Designing a minibinder against the Akkermansia protein H9862_00275

The target is the UPF0102 protein H9862_00275 from Akkermansia.

Target sequence: MHRWRCPWSSEETPDRRRLGRYGELVAASWLRARGMKVLRRNFRWGRSGELDLVCRDGDTLVFVEVKSLSTERFGAPSQHVDVRKRRMLRCGAVKWMSLLGWRVSFRFDVVEVTLAGGKRPQVTYCPHAFSLREGDVSRSSEPR

Starting binder sequence: MFPFFESSEELFYFLFKIALNLSEKGMKKILKKFKEYAKNNPEAQDFYENLKAIYEFQKDFKR

The two are predicted to dock like this:
């Protein structure tokens, strides 16, 4: 999937829906190539929960936020997820975990996909990008 | 007399959560009934697919 080029020219600005759709497809393909199984796309539970991708990595459930960009960036990828989006992700994850009895390992990942026109997609993967409970992440622990 | 759930989706979620503690047969029965409901209520199709995905994950968890 990341071998193909964006279907728009470098001078075009794709609409947000098209950009998001392609970014999710690229992210899903990229994650599958790393051995993950994509269980659900665009998970929604009424208005209270939203997840871009829900994946399985072995015995771990992975809730993935996909950030789609139309221009190349220099520097480190952003792990920032705004407060409202964090709440939506948290609520969606809780629906999954409540049904599974909280006995399954889980994490939140971010995948940033740059879809510059006429170029191959660029993928930046941020595993363990944030946690459900910020206080559980010890500062004395090394990055994961 | 009125349902204590705000929607049919919340009712199926509750029934599915109970069934998880009882048997796989119960979970399949709840999913089958929800599938039939969603055929006549297109807005519920996404919720059905969500429950199905969670069931399939749990079924395959130790493979």
């Amino acid at each position: 999937m990341h071998r193909w080029r964006c279907p728009w020219s470098s001078e075009e600005t794709p609409d947000r829906r098209r950009l998001g759709r392609y970014g999710e497809l690229v992210a899903a393909s990229w994650l599958r190539a790393r051995g993950m199984k994509v269980l659900r796309r665009n998970f929604r539970w009424g208005r209270s929960g939203e997840l871009d991708l829900v994946c399985r990595d072995g015995d771990t459930l992975v809730f993935v936020e996909v950030k789609s960009l139309s221009t190349e960036r220099f520097g480190a990828p952003s792990q920032h997820v705004d407060v409202r989006k964090r709440r939506m992700l948290r609520c969606g994850a809780v629906k999954w975990m409540s049904l599974l009895g909280w006995r399954v390992s889980f994490r939140f990942d971010v995948v940033e996909v740059t879809l510059a026109g006429g170029k191959r997609p660029q993928v930046t993967y941020c595993p363990h990008a944030f946690s459900l409970r910020e206080g559980d992440v010890s500062r004395s622990s090394e990055p994961r | 007399m009125f349902p204590f759930f705000e929607s049919s989706e919340e009712l199926f979620y509750f029934l599915f959560k109970i069934a998880l503690n009882l048997s796989e047969k119960g979970m399949k029965k709840i999913l089958k009934k929800f599938k039939e409901y969603a055929k006549n209520n297109p807005e519920a199709q996404d919720f059905y697919e969500n429950l199905k995905a969670i069931y399939e994950f749990q079924k395959d968890f130790k493979r």

Every structure and binding change here comes from a computational model, not from measurement.

The first variant carries F47L, I54W, F57Y and K62S, which leave the binder's predicted hold on the target looser than at the start. Originally, the binder's F47 rests on target W45 and G46, while I54 and F57 cover a largely hydrophobic patch around target W96 and L100. K62 has no steady contact. The variant cannot be placed reliably, so its contacts are unknown. A bulky tryptophan or an added hydroxyl may suit that patch poorly.

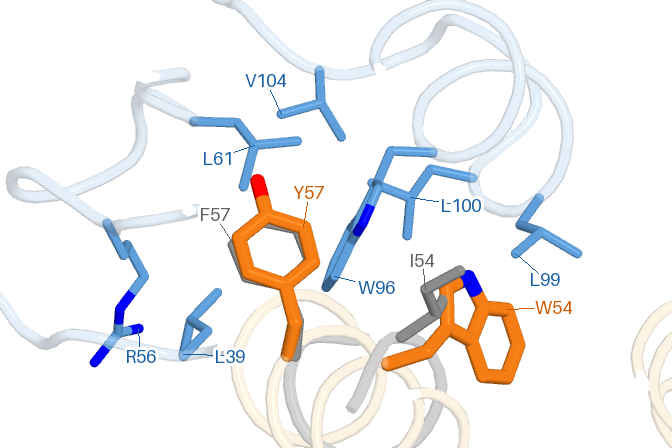
Binder swaps F57Y and I54W near target L39, W96 and L100, with old side chains gray, new ones orange and target residues blue. Each close-up shows one of several predicted models, with close polar atoms joined by dashes; only those that persist from model to model count as bonds in the text.

For D46N with K62L, the prediction is improved binding over the starting design. In the binder's third helix, D46 forms a salt bridge with target R40. Asparagine gives up the charge but hydrogen-bonds to both R40 and the backbone of target R44, plausibly because its amide can donate as well as accept. Position 62 makes no steady contact either way, and binder E10 loses its links to target W45 and K95. Both swaps are carried forward.

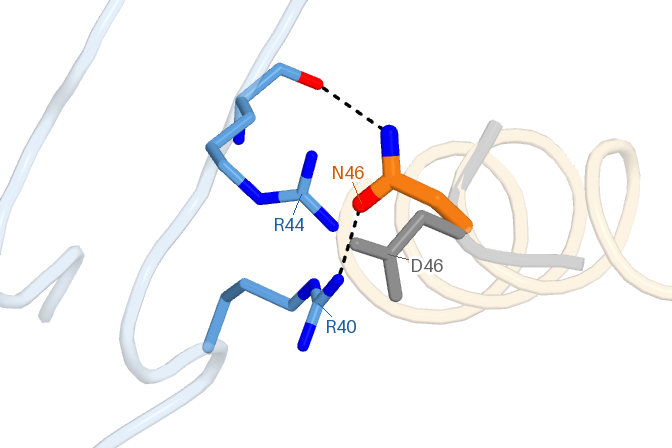
Binder swap D46N beside target R40 and R44.

With F12L and A53P, the binder's predicted affinity falls sharply below that of the best design so far. F12 has no steady contact, whereas A53, within the third helix, sits against the target's R40 and W96. No dependable pose emerges. Proline lacks the backbone hydrogen a helix needs, so distortion at position 53 is a likely cause.

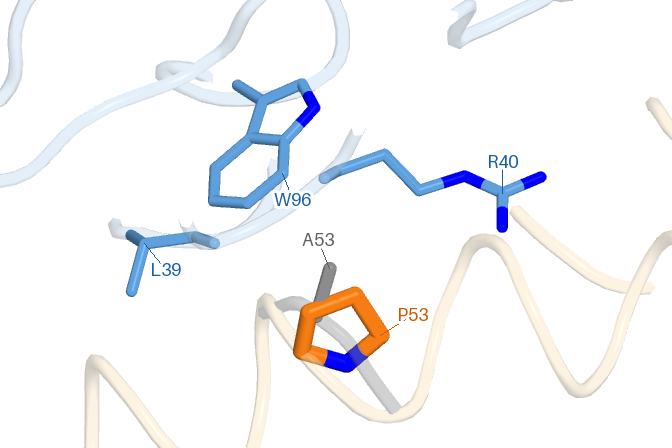
Binder swap A53P with target L39, R40 and W96.

Given F12L, Y13T, F16Y and F61V, the variant is expected to surpass the best design so far. On the first helix, L12 and Y16 both reach target W45, where neither phenylalanine had a steady contact, and Y16 also meets target L99. Position 13 trades packing on those two residues for a hydrogen bond to target K95. Binder E9 now packs against W45 and hydrogen-bonds to it, while V61 adds target R56 to the old contact with D59.

Shrinking position 13 may let its neighbors settle around the tryptophan, though credit belongs to the set. All four swaps are kept, and seeing L12 tolerated here strengthens the suspicion against proline.

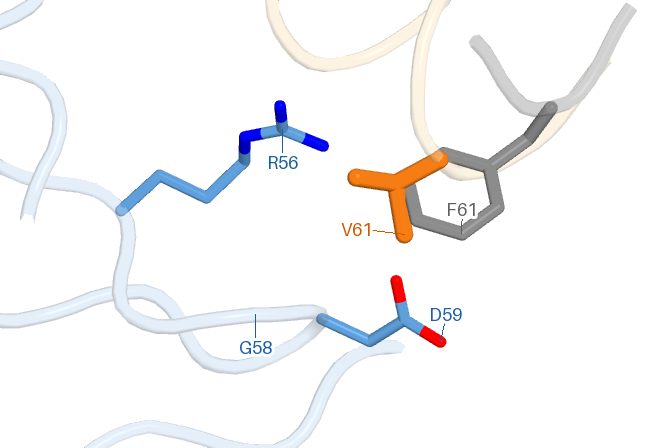
Binder swap F61V near target R56, G58 and D59.

E9Q, L20K, E56D and D60E leave the modelled hold much looser than in the best design so far. Binder Q9 still lies against target W45 but lacks the glutamate's hydrogen bond, and Y16 loses W45 too. L20 only grazes target L99; lysine hydrogen-bonds to that residue's backbone but brings a positive charge near target R103. Binder position 56 stays out of steady contact, and E60 adds a salt bridge with target R56 to the one with K37. Charge repulsion and a poorer grip on W45 may outweigh these gains.

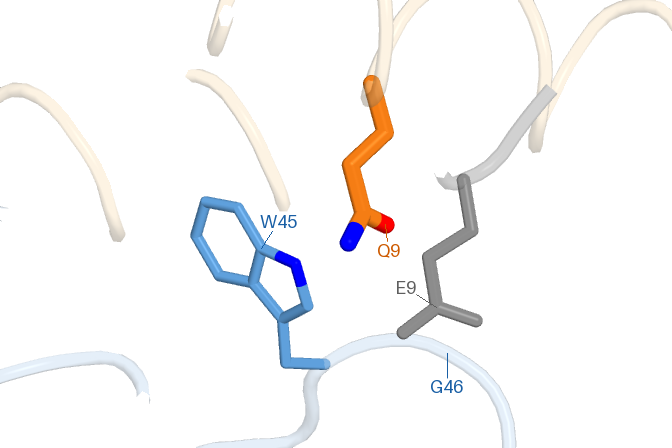
Binder swap E9Q near target W45 and G46, with the old binder laid onto the new pose.

For T13L, G26E, N46E and V61L, the prediction is greatly weakened binding against the best design so far. Binder L13 gains packing on target W45 but cannot make threonine's hydrogen bond to K95. E46 still touches target R44 yet loses both of asparagine's hydrogen bonds, suggesting that geometry matters more here than opposite charge. Binder position 61 moves from target R56 and D59 to V104, and position 26, in the second helix, has no steady contact either way.

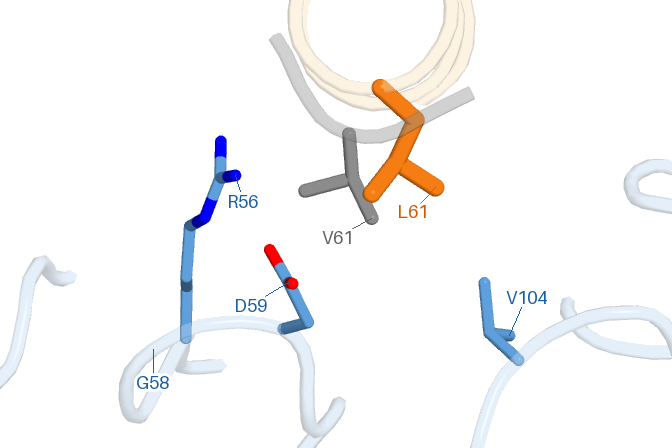
Binder swap V61L among target R56, G58, D59 and V104.

The swaps Y16W and E56D send predicted affinity far below the best design so far. Binder Y16 spans target W45 and L99. Tryptophan stays on L99 and hydrogen-bonds to its backbone, but lets go of W45, perhaps because the larger ring cannot sit the same way. Neither acid at binder position 56 makes a steady contact, although aspartate is less favorable in a helix and could contribute.

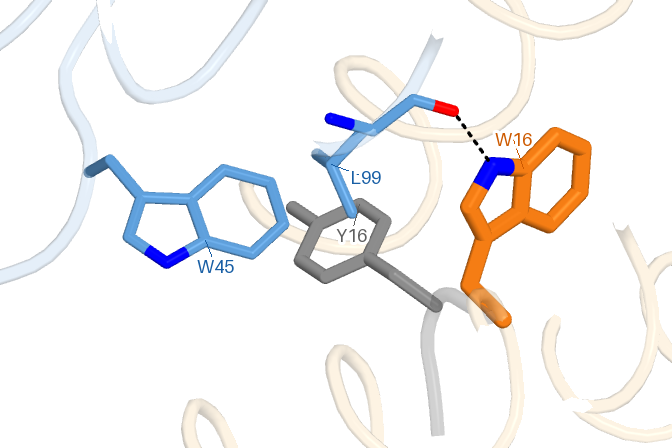
Binder swap Y16W with target W45 and L99.

Given A53L and E56R, the variant is expected to fall well short of the best design so far. Leucine touches the same target residues as alanine, L39, R40 and W96, while the new arginine finds no steady partner. Meanwhile, binder N46, E49 and N50 lose hydrogen bonds or packing with target R40. The larger side chain may crowd R40 out of this network, and the added positive charge may be unwelcome on such a basic surface.

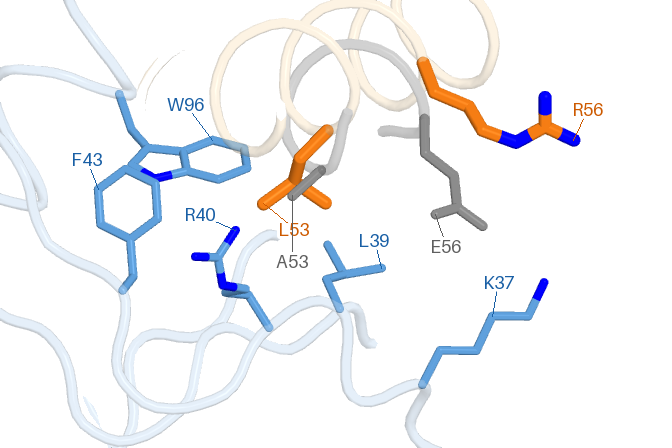
Binder swaps A53L and E56R near target K37, L39, R40 and W96.

E9N and Y16F leave the predicted hold looser than in the best design so far. The shorter asparagine only brushes target W45 and loses glutamate's hydrogen bond. Phenylalanine keeps target L99 but, without tyrosine's hydroxyl, no longer packs against W45. Binder N50 picks up W45, apparently without making up for those losses.

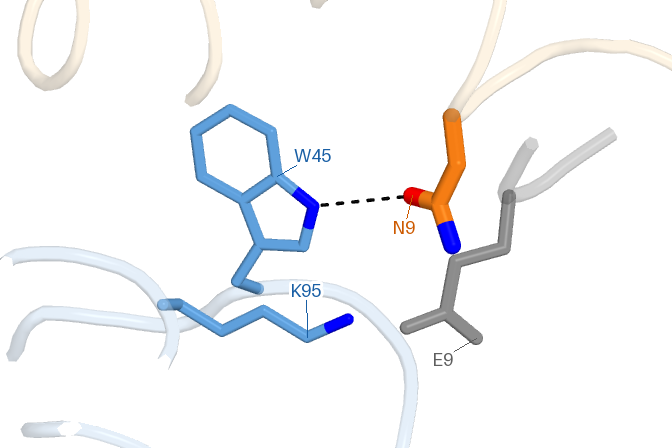
Binder swap E9N near target W45 and K95.

For Q45M with D60W, the prediction is improved binding over the best design so far. Binder position 45 has no steady contact before or after. Near the end of the third helix, W60 gives up aspartate's salt bridge with target K37, lies against target R56, and hydrogen-bonds to the G58 backbone and D59 in a target loop. A broad ring with a hydrogen-bond donor plausibly suits an arginine beside a polar loop. Binder F57 extends to target D59 and T60, and E9 gains a salt bridge with target K95, although V61 loses its contacts. Both swaps are carried forward.

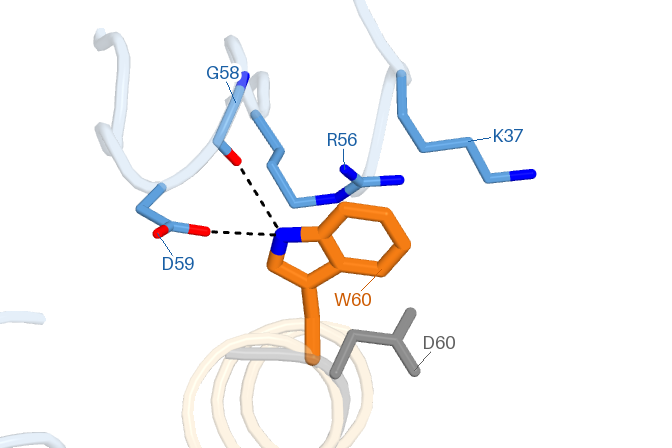
Binder swap D60W with target K37, R56, G58 and D59.

With I18K and L20I, predicted affinity falls relative to the best design so far. Binder position 18 has no steady contact in either form. L20 rests on target L99, and isoleucine, which branches closer to the backbone, loses that contact, perhaps for lack of reach. Binder Y16 also slips off target W45.

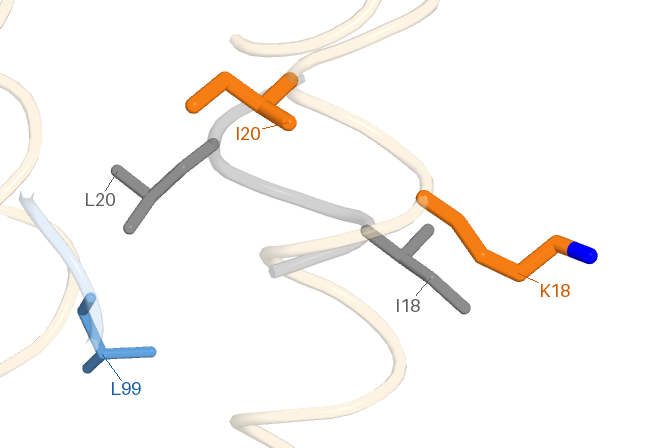
Binder swaps L20I and I18K, with target L99.

Given K33A and Q58Y, the variant is expected to bind much more weakly than the best design so far. Position 33, in the binder's second helix, has no steady contact either way. Tyrosine at 58 lies against target L100 just as glutamine does, while binder Y16 loses target W45. These modest changes do not explain so large a drop.

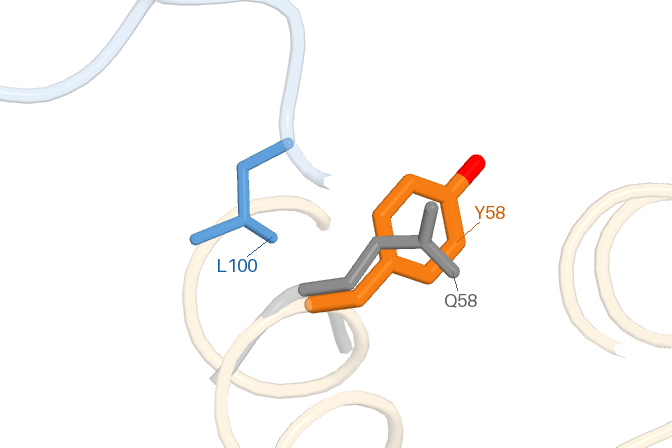
Binder swap Q58Y beside target L100.

F47V and Q58Y leave the modelled hold far looser than in the best design so far. Binder F47 has no steady target contact at this stage, nor does valine. Y58 only skims target L100, where glutamine packs, and Y16 again loses target W45. Two large drops sharing Q58Y suggest that the ring fits poorly, though it never appears alone.

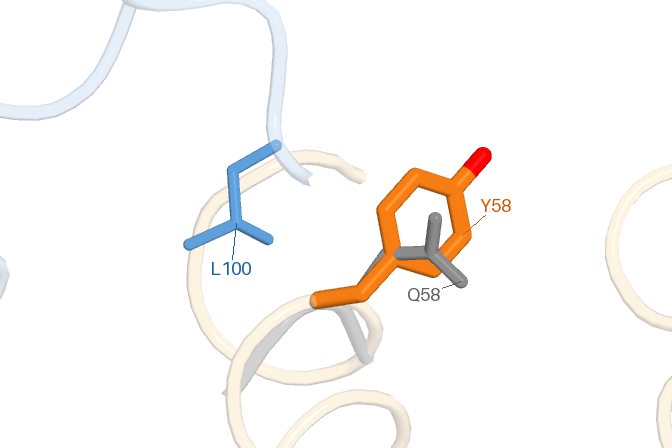
Binder swap Q58Y and target L100.

For T13I, A44L, N46E and F57E, the prediction is greatly weakened binding against the best design so far. Beforehand, binder T13 only grazes target W45 and L99, and A44 has no steady contact. N46, however, hydrogen-bonds to target R40 and R44, and F57 nestles among target L39, L61, L100 and V104. The variant has no trustworthy pose. Putting a charge into that hydrophobic site is probably costly, as is losing the asparagine.

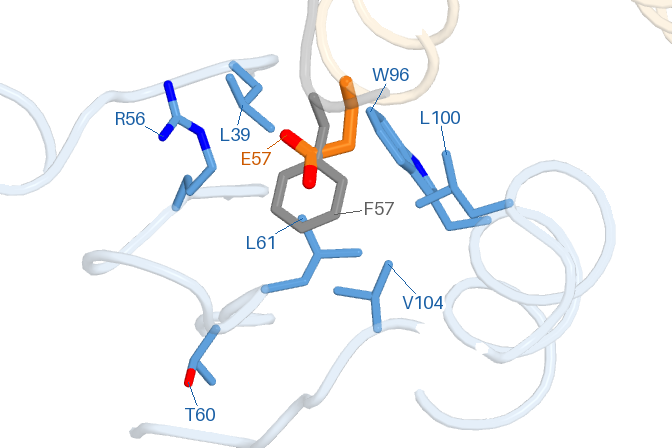
Binder swap F57E among target L39, R56, L61, L100 and V104.

Modified by L20I, N46H, E49Q and A53L, the binder drops far below the best design so far in predicted affinity. L20 normally meets target L99, and the other three original residues all touch target R40. The new contacts cannot be read because the pose is uncertain, but changing so much around one arginine plausibly breaks up its network.

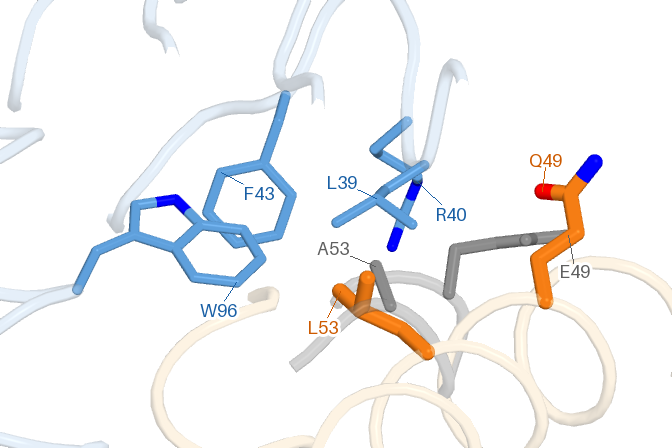
Binder swaps A53L and E49Q near target L39, R40, F43 and W96.

Given A53P and Q58Y, the variant is expected to fall far short of the best design so far. The swaps replace the alanine against target L39, R40 and W96 and the glutamine against target L100. As with the earlier proline, no reliable pose results, which fits a disrupted third helix, though tyrosine may share the blame.

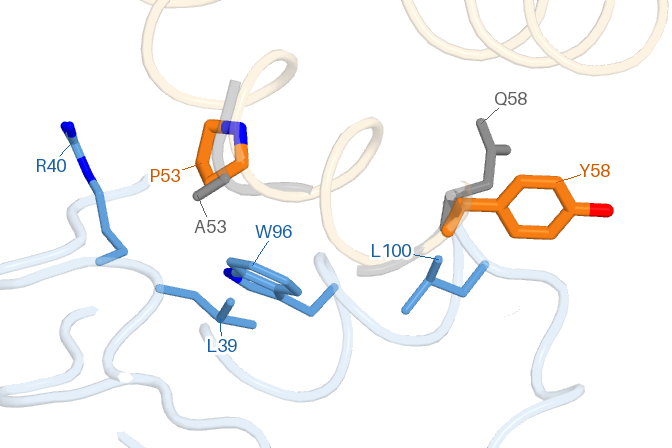
Binder swaps A53P and Q58Y with target L39, R40, W96 and L100.

The best design overall is the one completed by Q45M and D60W, which also carries F12L, Y13T, F16Y, D46N, F61V and K62L. Its interface is modelled with confidence, and it is predicted to bind far better than the start.

Final binder sequence: MFPFFESSEELLTFLYKIALNLSEKGMKKILKKFKEYAKNNPEAMNFYENLKAIYEFQKWVLR

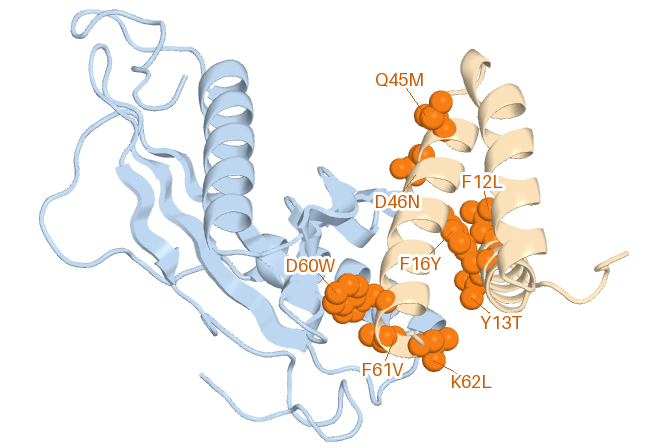
The final complex, with the target pale blue, the binder pale orange and side chains that differ from the start as orange spheres.

Because the swaps always come in groups, preferences at single positions remain inferences. On the binder's first helix, the predictions favor surrounding target W45 with a glutamate at 9, which also pairs with target K95, a leucine at 12 and a tyrosine at 16. Y16, K17 and L20 cover target L99.

On the third helix, they favor asparagines at 46 and 50 to hydrogen-bond with target R40 and the R44 backbone, and a small alanine at 53. Hydrophobic I54 and F57 cover the patch around target W96, L100 and V104, glutamine at 58 borders it, and tryptophan at 60 engages target R56 and the adjoining loop.

The predictions argue against proline or extra bulk at binder position 53, an acid at 46 or 57, lysine or isoleucine at 20, tyrosine at 58, and changes that pull Y16 away from target W45.